# Binder wiki: an antibody Fv against a sulfur carrier subunit

The most distinctive residue of this site is a glutamate: a negatively charged side chain on a helix, with both antibody chains gathered around it. The target is the molybdopterin synthase sulfur carrier subunit from a Verrucomicrobiota bacterium, a small protein that supplies sulfur for making the molybdenum cofactor. The binder is an antibody Fv. Every structure and every outcome on this page is a model's prediction; none was measured in a laboratory.

Target sequence: MTVRAEFYSRLKEIVGASTLEIALPDKATVSDLIQQLLSEYPKLRDFQNSMLFGIGVEFVEKKHTLRDGNVIAIMPPVQGG

Starting design: VH: DVQLKQSGPGLVQPSQSLSITCTVSGFSLTSHKIHWVRQSPGKGLEWLGVIFELDIIIYNAAFISRLTISKDNSKSQVFFKMNSLQANDTGIYYCGRLVKFTDGDYWGQGTSVTVSS VL: DIQMTQTTSSLSASLGDRVTISCRASQDIDNYLNWYQQKPDGTVKLLIYYANKLRSGVPSRFSGSGSGTDYSLTISNLEQEDIATYFCQQSEKLPRTFGGGTKLEIK

The two are predicted to dock like this:
């Protein structure tokens, strides 16, 4: 299956692109995706326990199973108050 | 001993597909990523894609429409297939275990590919 | 994509010479820069990783330097086996990208 990862704010800077097209095995989770990206983008580790994930208008957790055609937003924590 | 050994055809007709098998030894495909790189007279060295330990794949956007990477962990084999080859796809194709922070970088011997005109 | 430029495409030197090969990135790559040697038979080997770290088994006459966008490979005491093409590669971001190469010949 194929998903589009969208990166926001500091995470976009770390990855060097606003989006990546990623092929995944069936039943891969958000956690699987993030663990693999950490090995290629080590600066993401500062955010590995604080990233927020969105599909459509809803937040999803790391256990969420990805499906073909998903667009997953990957965001740093929003802190400001 | 870490080794990557490549097989596949050396001469390909235009519009045909290229298939290369990279057989690894001395490490497990469940513990290391495998990258693909080619070298052509027109564009030099180009990174083509990577297959991660958990079978996640990121392709170079210029190749994503015609490139498929897969693997079989039990056979220690990574498979590279590129469709619709043209003359400018002529070059040497490498698989590799590439590094960022360590000295554990290893390349296959290369597969020379000629796309006849 | 990060562009990597090696402005010198070929270089001729004598045995025993010191040569320096330059590589420039289109943006800061935070020392995620590798140097590769490609022999005439097509064999590719890592020489230097993370800008200045020598790979185990590589002779100490090879060294890397630089930071930010500007990096160099230096070969001291040039030997016959150093006839090769030398490539830089940035490894900070995907796609990984390579310089155009510098072909080193011994006069």
């Amino acid at each position: 299956m194929t998903v589009r990862a969208e990166f926001y704010s500091r995470l976009k800077e770390i990855v060097g692109a606003s989006t990546l097209e990623i092929a995944l095995p069936d039943k891969a989770t958000v956690s699987d995706l993030i663990q693999q990206l950490l090995s290629e983008y080590p600066k993401l580790r500062d955010f590995q326990n604080s990233m927020l994930f969105g599909i459509g208008v809803e937040f999803v957790e790391k256990k969420h199973t990805l499906r073909d055609g998903n667009v997953i937003a990957i965001m740093p924590p929003v802190q400001g108050g | 001993d870490v080794q990557l050994k490549q097989s596949g055809p050396g001469l390909v007709q235009p519009s045909q597909s290229l298939s290369i098998t990279c057989t690894v030894s001395g490490f497990s495909l469940t513990s290391h990523k495998i990258h693909w790189v080619r070298q052509s007279p027109g564009k030099g060295l180009e990174w083509l894609g990577v297959i991660f330990e958990l079978d996640i794949i990121i392709y170079n956007a210029a190749f994503i429409s015609r490139l498929t990477i897969s693997k079989d962990n039990s056979k220690s084999q990574v498979f590279f297939k590129m469709n619709s080859l043209q003359a400018n796809d002529t070059g040497i194709y490498y698989c590799g275990r590439l590094v960022k922070f360590t000295d554990g970088d290893y390349w296959g011997q290369g597969t020379s590919v000629t796309v006849s005109s | 994509d990060i562009q990597m430029t090696q402005t010198t495409s070929s270089l001729s030197a004598s045995l025993g010479d010191r040569v320096t090969i330059s590589c420039r990135a289109s943006q800061d790559i935070d020392n995620y820069l590798n140097w590769y040697q490609q022999k005439p038979d097509g064999t590719v080997k890592l020489l230097i990783y993370y800008a200045n770290k020598l790979r185990s088994g590589v002779p100490s006459r090879f060294s890397g330097s630089g930071s930010g966008t500007d990096y160099s490979l230096t070969i001291s005491n040039l030997e016959q086996e150093d006839i090769a093409t030398y490539f830089c590669q940035q490894s900070e971001k995907l796609p990984r990208t390579f310089g155009g190469g510098t072909k080193l010949e011994i006069k």

Binder residues carry the prefix H: (heavy chain) or L: (light chain), and target residues carry none. Numbering runs sequentially along each chain, not by an antibody scheme.

The glutamate is E40. In the starting design, H:K33, H:K100 and L:R96 all form salt bridges with it. To one side, CDR-H2 lies along the helix residues D32, L33 and Q36 and the strand residues A23 and L24. To the other, the light chain reaches K43 and the E13 to G16 stretch. Each variant below is compared with the baseline, meaning the best design so far.

## 1. H:K33R

H:K33 sits in CDR-H1. Its side chain hydrogen-bonds to S39, both to the side chain and to the backbone, and forms a salt bridge with E40. The swap trades one positively charged residue for a larger one.

The variant is predicted to bind more tightly, by a plain margin, and becomes the baseline. H:R33 keeps the salt bridge and one hydrogen bond to S39, but the bond to the S39 backbone goes, as does the salt bridge between L:R96 and E40. The contact list is shorter, so it doesn't explain the gain; all it shows is that the positive charge facing E40 is kept.

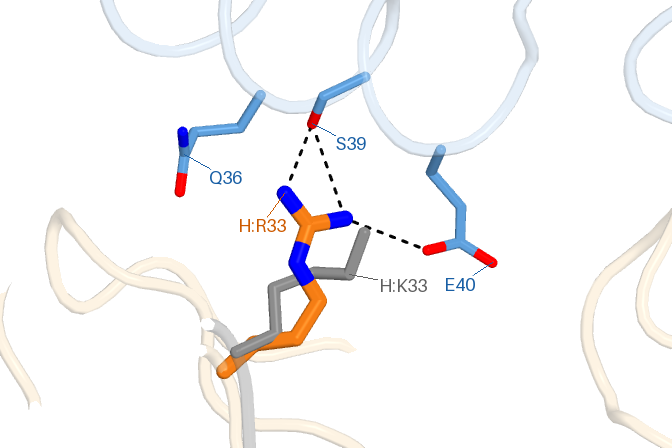
H:K33R beside target residues Q36, S39 and E40, with the old side chain in gray, the new one in orange and the target in blue. These views use one predicted model apiece and draw its polar contacts as dashes; the description keeps to bonds found in a majority of the models.

## 2. H:F52N

H:F52, in CDR-H2, lays its aromatic ring against Q36 and E40. The swap puts a small polar asparagine there.

This one is predicted to be strongly deleterious, and the baseline stays. The model doesn't settle on a trustworthy placement for the variant, so its new contacts can't be read. A likely reason is that asparagine is too small and polar to replace the broad surface of the ring.

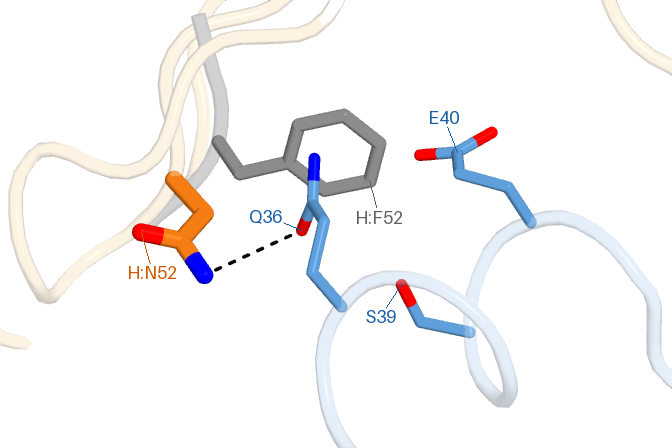
H:F52N, with target residues Q36, S39 and E40.

## 3. H:E53H/L:D30Y

Two swaps come together here. H:E53, in CDR-H2, hydrogen-bonds to Q36 through its own backbone. L:D30, in CDR-L1, sits against K43 and forms a salt bridge with it.

The pair is expected to be a far weaker binder than the baseline, which is kept. Again there is no reliable modelled placement to inspect. Tyrosine can't supply the negative charge that L:D30 offers K43, which may contribute, but the trial can't divide the loss between the two swaps.

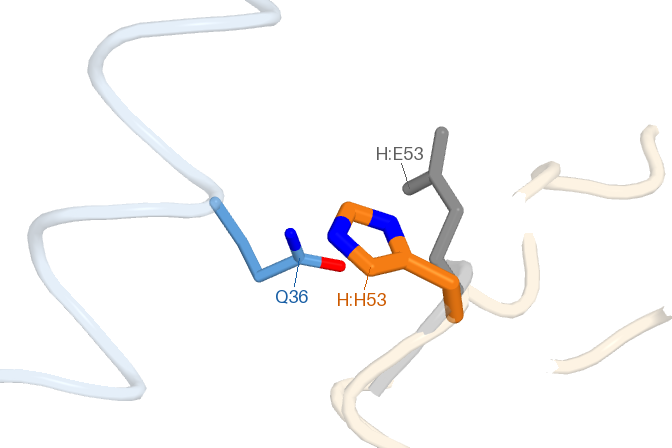
H:E53H near target residue Q36, with the variant laid onto the earlier design's pose.

## 4. H:D55G

H:D55 lies in CDR-H2 with its acidic side chain against P25. Glycine removes that side chain altogether.

The swap is predicted to be advantageous, a plain improvement, and it joins H:K33R in the baseline. H:G55 makes only light contact with A23, L24 and P25. Those three residues are nonpolar, so the likely benefit is that a charged group no longer sits beside them.

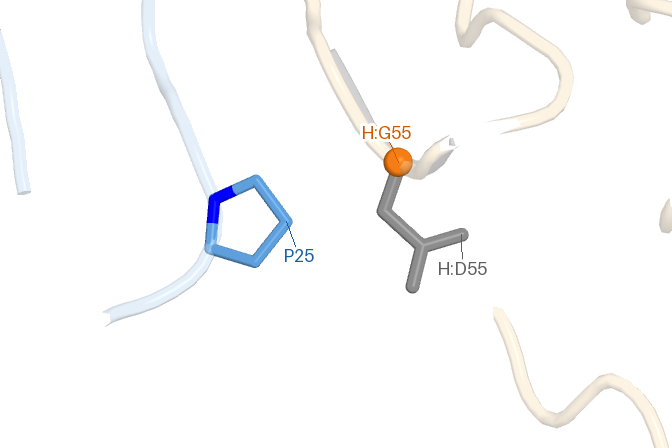
H:D55G, with target residue P25.

## 5. H:L54F

H:L54, the neighbor of the new glycine, rests on D32 and Q36, and its backbone hydrogen-bonds to Q36. Phenylalanine is also nonpolar, but bulkier.

Modelled binding falls sharply, and the baseline is unchanged. H:F54 itself repeats every contact of the leucine. The differences lie elsewhere: H:K100 no longer rests on E40, and L:L94 loses a backbone hydrogen bond to Y41. Perhaps the larger ring disturbs the fit around it, though the contacts at position 54 don't show this.

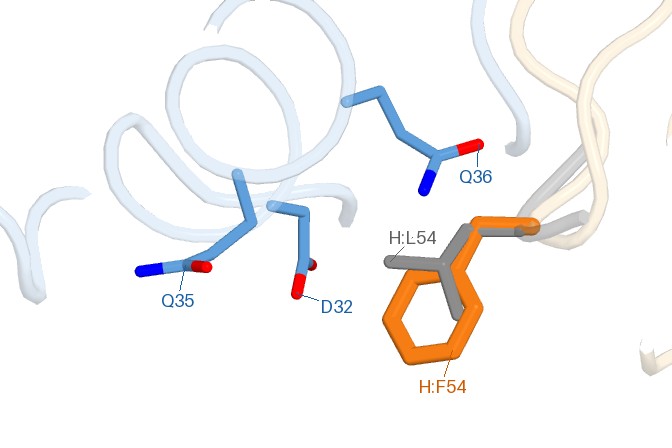
H:L54F, with target residues D32, Q35 and Q36.

## 6. H:I58V/L:R96N

H:I58, in CDR-H2, has light contact with L20, E21, I22 and L37. L:R96, in CDR-L3, now only grazes E40. The first swap trims a nonpolar side chain; the second removes a positive charge.

Together they are predicted to be severely damaging, and the baseline stays. H:V58 reaches only E21 and I22, L:N96 still grazes E40, and H:L54 loses its contact with D32. Less nonpolar surface and less positive charge near E40 could both matter, but nothing here separates them.

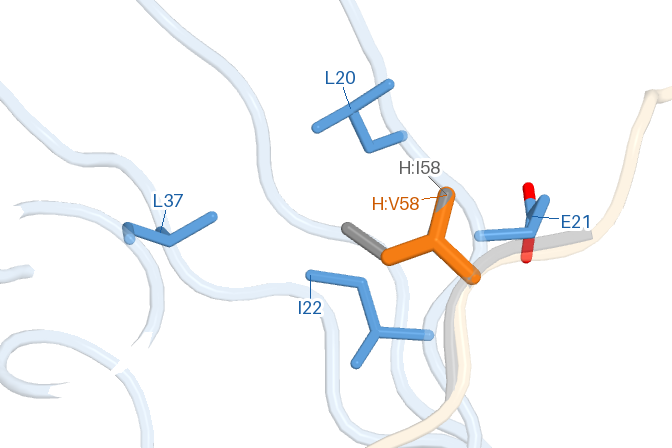
H:I58V, with target residues L20, E21, I22 and L37.

## 7. L:K93R

L:K93, in CDR-L3, reaches the far edge of the site. Its side chain hydrogen-bonds to the backbone of E13 and I14 and rests on G16 and Y41. Arginine preserves the charge.

The swap is predicted to be neutral, so it isn't carried forward. L:R93 still bonds to the backbone of E13 and still covers G16 and Y41, while the bond to I14 is absent. The similar chemistry of the two side chains probably accounts for the similar result.

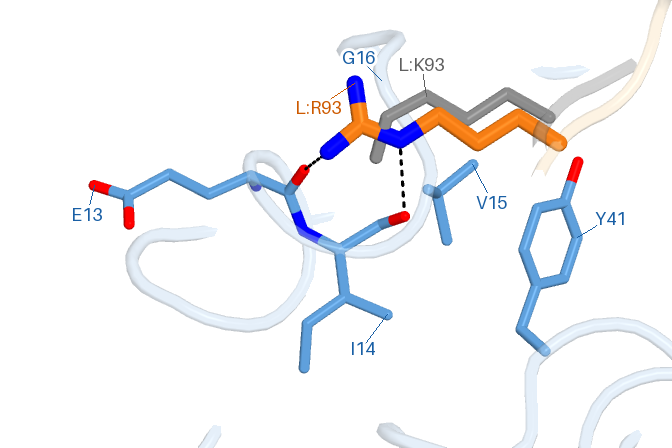
L:K93R, with target residues E13, I14, V15, G16 and Y41.

## 8. H:Y59I

H:Y59 sits at the margin of CDR-H2, with no more than a light touch on A23. The swap replaces an aromatic residue with a smaller aliphatic one.

It is predicted to be harmless, and the baseline is retained. H:I59 has no lasting contact with the target. Since the tyrosine contributed so little contact, there was probably little to lose.

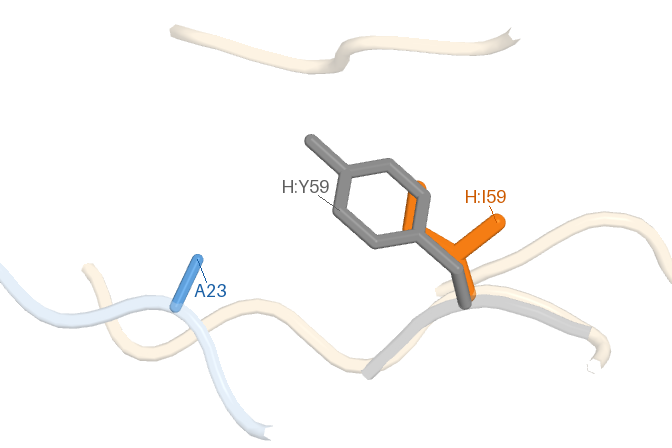
H:Y59I, with target residue A23.

## 9. L:D30N

This swap revisits L:D30 on its own. In the baseline the aspartate forms a salt bridge with K43; asparagine is nearly the same size but uncharged.

The variant is expected to be a weaker binder, by a plain margin, and is set aside. L:N30 keeps only light contact with K43. With size almost constant, the missing negative charge is the likeliest reason.

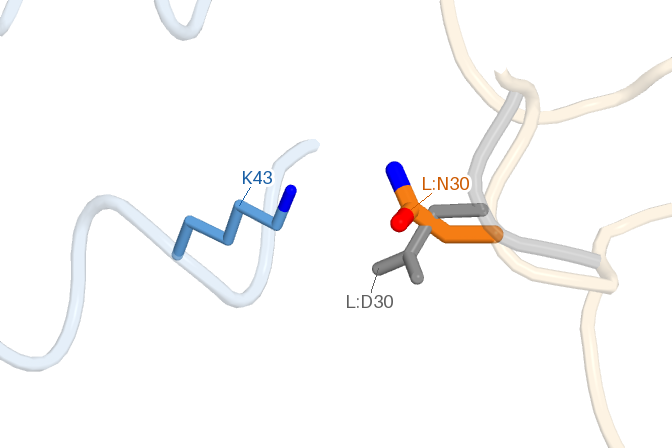
L:D30N, with target residue K43.

## 10. L:K93I/L:L94Y

Both swaps fall in CDR-L3. L:K93 has the contacts described in trial 7. L:L94 rests on E40, and its backbone hydrogen-bonds to Y41. The pair exchanges a charged residue for a nonpolar one, and a leucine for a bulky aromatic.

Together they are predicted to be very harmful, and the baseline holds. The model gives no dependable placement, so no new contacts can be named. Isoleucine's side chain can't hydrogen-bond to E13 and I14 as the lysine does, but the share belonging to each swap is unknown.

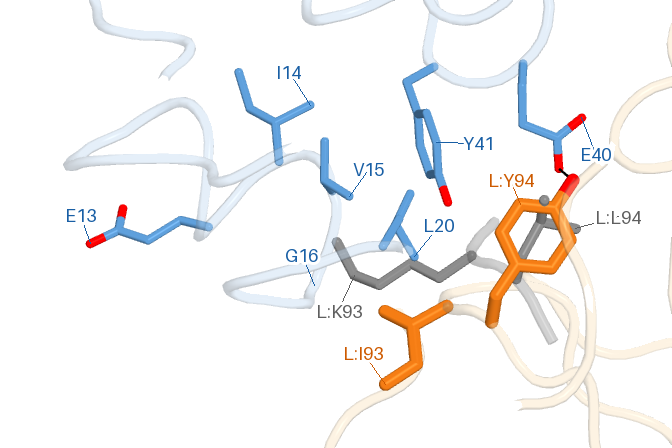
L:K93I/L:L94Y, with target residues E13, I14, V15, G16, L20, E40 and Y41.

## 11. H:R33S/H:L54I

H:R33 hydrogen-bonds to S39 and forms a salt bridge with E40. H:L54 rests on D32 and Q36, with its backbone bonded to Q36. Serine is short and uncharged; isoleucine is a differently branched relative of leucine.

The double variant is predicted to bind far more weakly, leaving the baseline in place. H:S33 has no steady contact with the target. H:I54 still covers D32 and Q36 but loses the backbone bond. L:L94 gains contact with Y41 and L:R96 regains its salt bridge with E40, without rescuing the prediction. Loss of the charge at H:33 is a plausible cause, though H:L54I may share it.

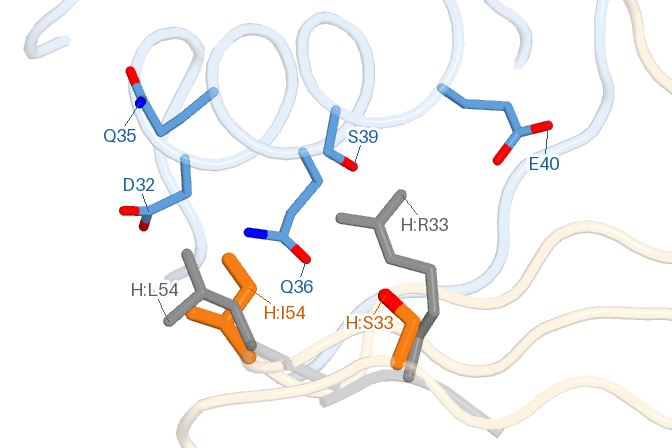
H:R33S/H:L54I, with target residues D32, Q35, Q36, S39 and E40.

## 12. H:K100I/L:K93R

H:K100, in CDR-H3, sits against E40, forms a salt bridge with it and hydrogen-bonds to its backbone. Isoleucine gives up the charge. L:K93R returns from trial 7, starting from the same contacts.

The pair is predicted to be beneficial, a plain gain, and both swaps enter the baseline. H:I100 rests on E40 and P42. L:R93 bonds to the backbone of E13 and I14 and covers V15, G16 and Y41. H:R33 recovers its bond to the S39 backbone and now also rests on E40, while H:H35 gains a hydrogen bond to E40. Against that, H:I56 loses L33 and L:L94 loses its backbone bond to Y41. As L:K93R alone was neutral on this same baseline, the gain probably needs H:K100I, alone or in combination; a nonpolar side chain suits P42.

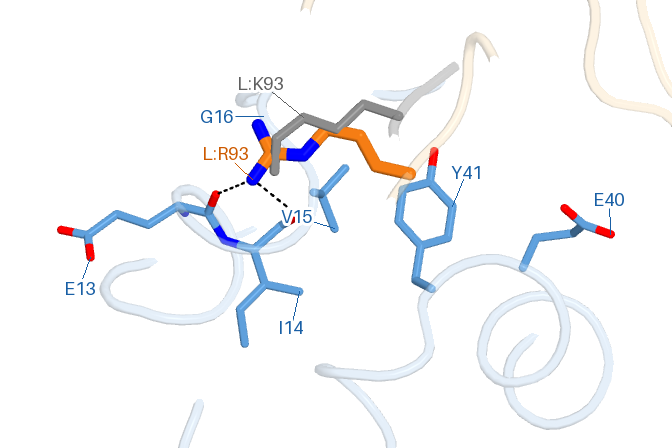
L:K93R from the H:K100I/L:K93R variant, with target residues E13, I14, V15, G16, E40 and Y41.

## 13. H:I57L/L:L94P

H:I57, in CDR-H2, pairs backbone to backbone with A23 and rests on it. L:L94 lies against E40 and Y41. Both swaps keep a nonpolar side chain but change its shape.

The combination is predicted to be harmful, by a plain margin, and the baseline stays. Both new residues keep the listed contacts of the old ones. H:H35 gains contact with E40, and H:I58 loses I22. These changes don't clearly explain the result, nor do they say which swap is responsible.

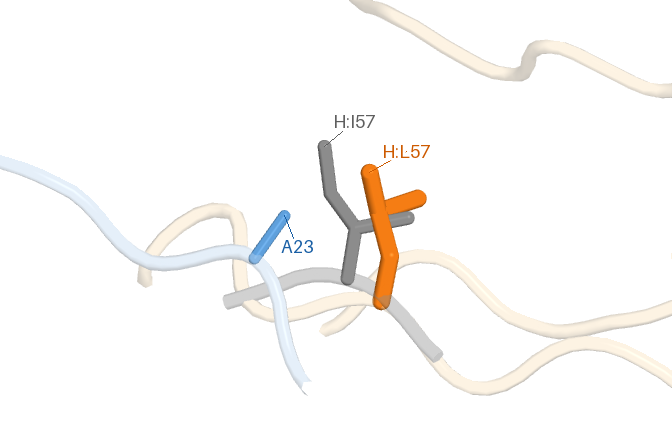
H:I57L, with target residue A23.

## 14. H:F101Y

H:F101, in CDR-H3, places its ring against P42. Tyrosine keeps the ring and adds a hydroxyl group.

The variant is predicted to be tolerated, about level with the baseline, which doesn't change. H:Y101 covers P42 just as before. The shared aromatic ring is the likely reason.

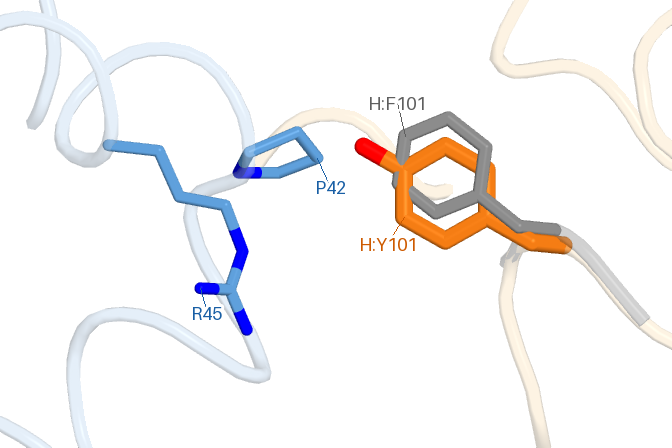
H:F101Y, with target residues P42 and R45.

## 15. L:R93Y

L:R93 hydrogen-bonds to the backbone of E13 and I14 and rests on V15, G16 and Y41. Tyrosine substitutes an uncharged aromatic ring.

Predicted affinity drops by a large margin, and the arginine remains. L:Y93 touches I14, V15 and G16 but makes neither hydrogen bond and loses Y41. H:I56 gains L33, while H:R33 loses its bond to the S39 backbone and L:E92 its contact with K43. The missing hydrogen bonds probably count for more than the new ring contact.

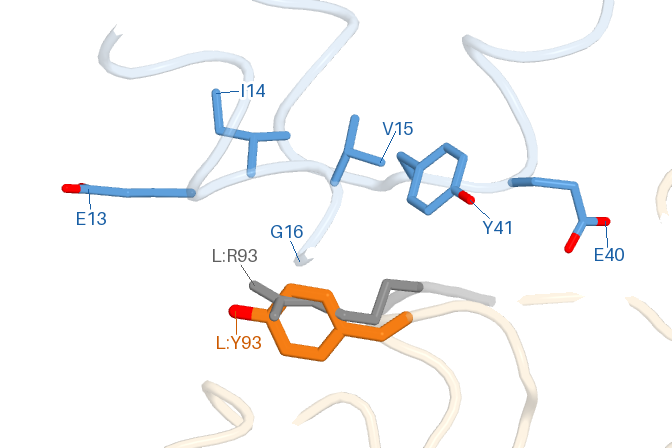
L:R93Y, with target residues E13, I14, V15, G16, E40 and Y41.

## 16. L:L94M

L:L94 rests on E40 and Y41. Methionine is also nonpolar, but longer and more flexible.

The swap is predicted to be highly deleterious, so the leucine stays. L:M94 still covers both residues. Losses appear at a distance: H:R33 from the S39 backbone, H:F101 from P42 and L:E92 from K43, against one gain, H:I56 on L33. A poorer fit is possible, but the contacts at position 94 don't account for so large a drop.

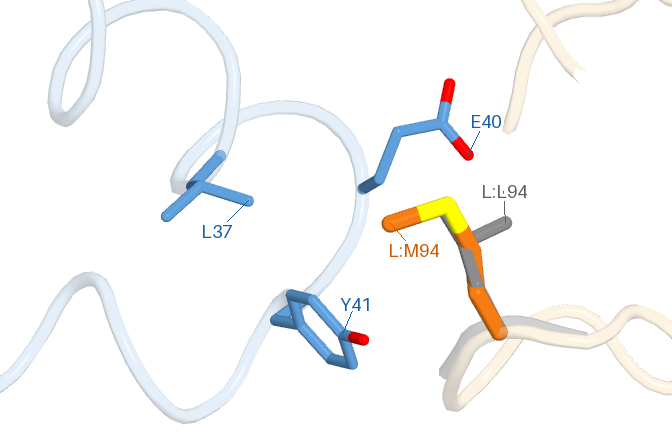
L:L94M, with target residues L37, E40 and Y41.

## 17. L:R93I

Here isoleucine takes the place of L:R93 by itself, exchanging a long charged side chain for a short nonpolar one.

The variant is expected to be a weaker binder, by a plain margin, and isn't adopted. L:I93 rests on V15 and G16, but both hydrogen bonds and the contact with Y41 disappear. H:I56 gains L33 and L:E92 loses its contact with K43. As with tyrosine, the absent hydrogen bonds are the likely cost.

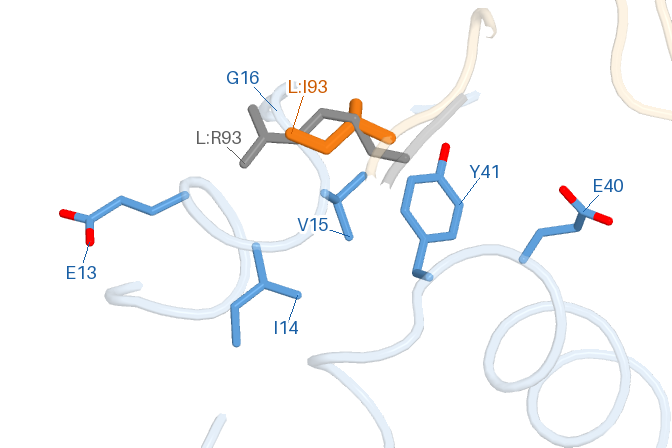
L:R93I, with target residues E13, I14, V15, G16, E40 and Y41.

## 18. L:S91E

L:S91, in CDR-L3, lightly touches E40 and P42. The swap introduces a larger, negatively charged side chain.

It is predicted to be badly damaging, and the baseline is kept. L:E91 has the same light contacts, but H:R33 loses both its bond to the S39 backbone and its contact with E40, and H:I100 no longer rests on P42. Repulsion between two negative charges, L:E91 and E40, is a likely reason.

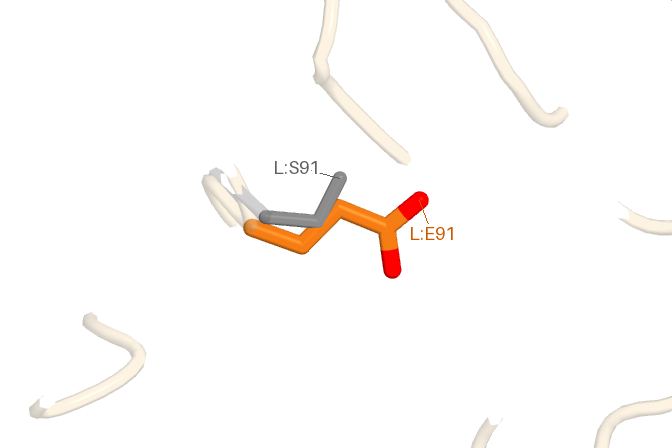
L:S91E, with no target residue close enough to be drawn.

## The best design

The best design is the baseline set in trial 12, carrying H:K33R, H:D55G, H:K100I and L:K93R. It is predicted to bind far more tightly than the starting design.

Final design: VH: DVQLKQSGPGLVQPSQSLSITCTVSGFSLTSHRIHWVRQSPGKGLEWLGVIFELGIIIYNAAFISRLTISKDNSKSQVFFKMNSLQANDTGIYYCGRLVIFTDGDYWGQGTSVTVSS VL: DIQMTQTTSSLSASLGDRVTISCRASQDIDNYLNWYQQKPDGTVKLLIYYANKLRSGVPSRFSGSGSGTDYSLTISNLEQEDIATYFCQQSERLPRTFGGGTKLEIK

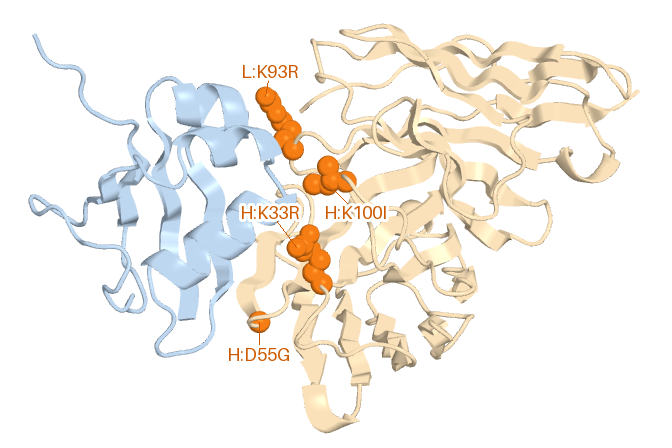
The whole final complex, with the target in pale blue, the binder in pale orange and the side chains that differ from the start as orange spheres.

## What this target wants from a binder

The predictions favor a positive charge at H:33, facing E40 and S39. Arginine is preferred to lysine, and serine appears only in a losing pair. More charge around E40 isn't always better: a nonpolar residue at H:100, against P42, belongs to the best design, though it arrived together with L:K93R. A negative charge at L:91 is best avoided.

Along CDR-H2, they favor an aromatic ring at H:52, leucine at H:54 and no acidic side chain at H:55, beside A23, L24 and P25. Phenylalanine at H:54 fares badly by itself; isoleucine there was tested only alongside the loss of H:R33. Position H:59 looks permissive, at least to isoleucine, and H:101 accepts either phenylalanine or tyrosine against P42.

On the light chain, L:30 wants a negative charge for K43. L:93 wants a long, positively charged side chain that can hydrogen-bond to the backbone of E13 and I14; lysine and arginine look alike there, while isoleucine and tyrosine lose. Leucine is the safest choice at L:94, since methionine is costly alone and tyrosine and proline appear only in losing pairs. The roles of H:53, H:57, H:58 and L:96 remain open, because each was changed only in company.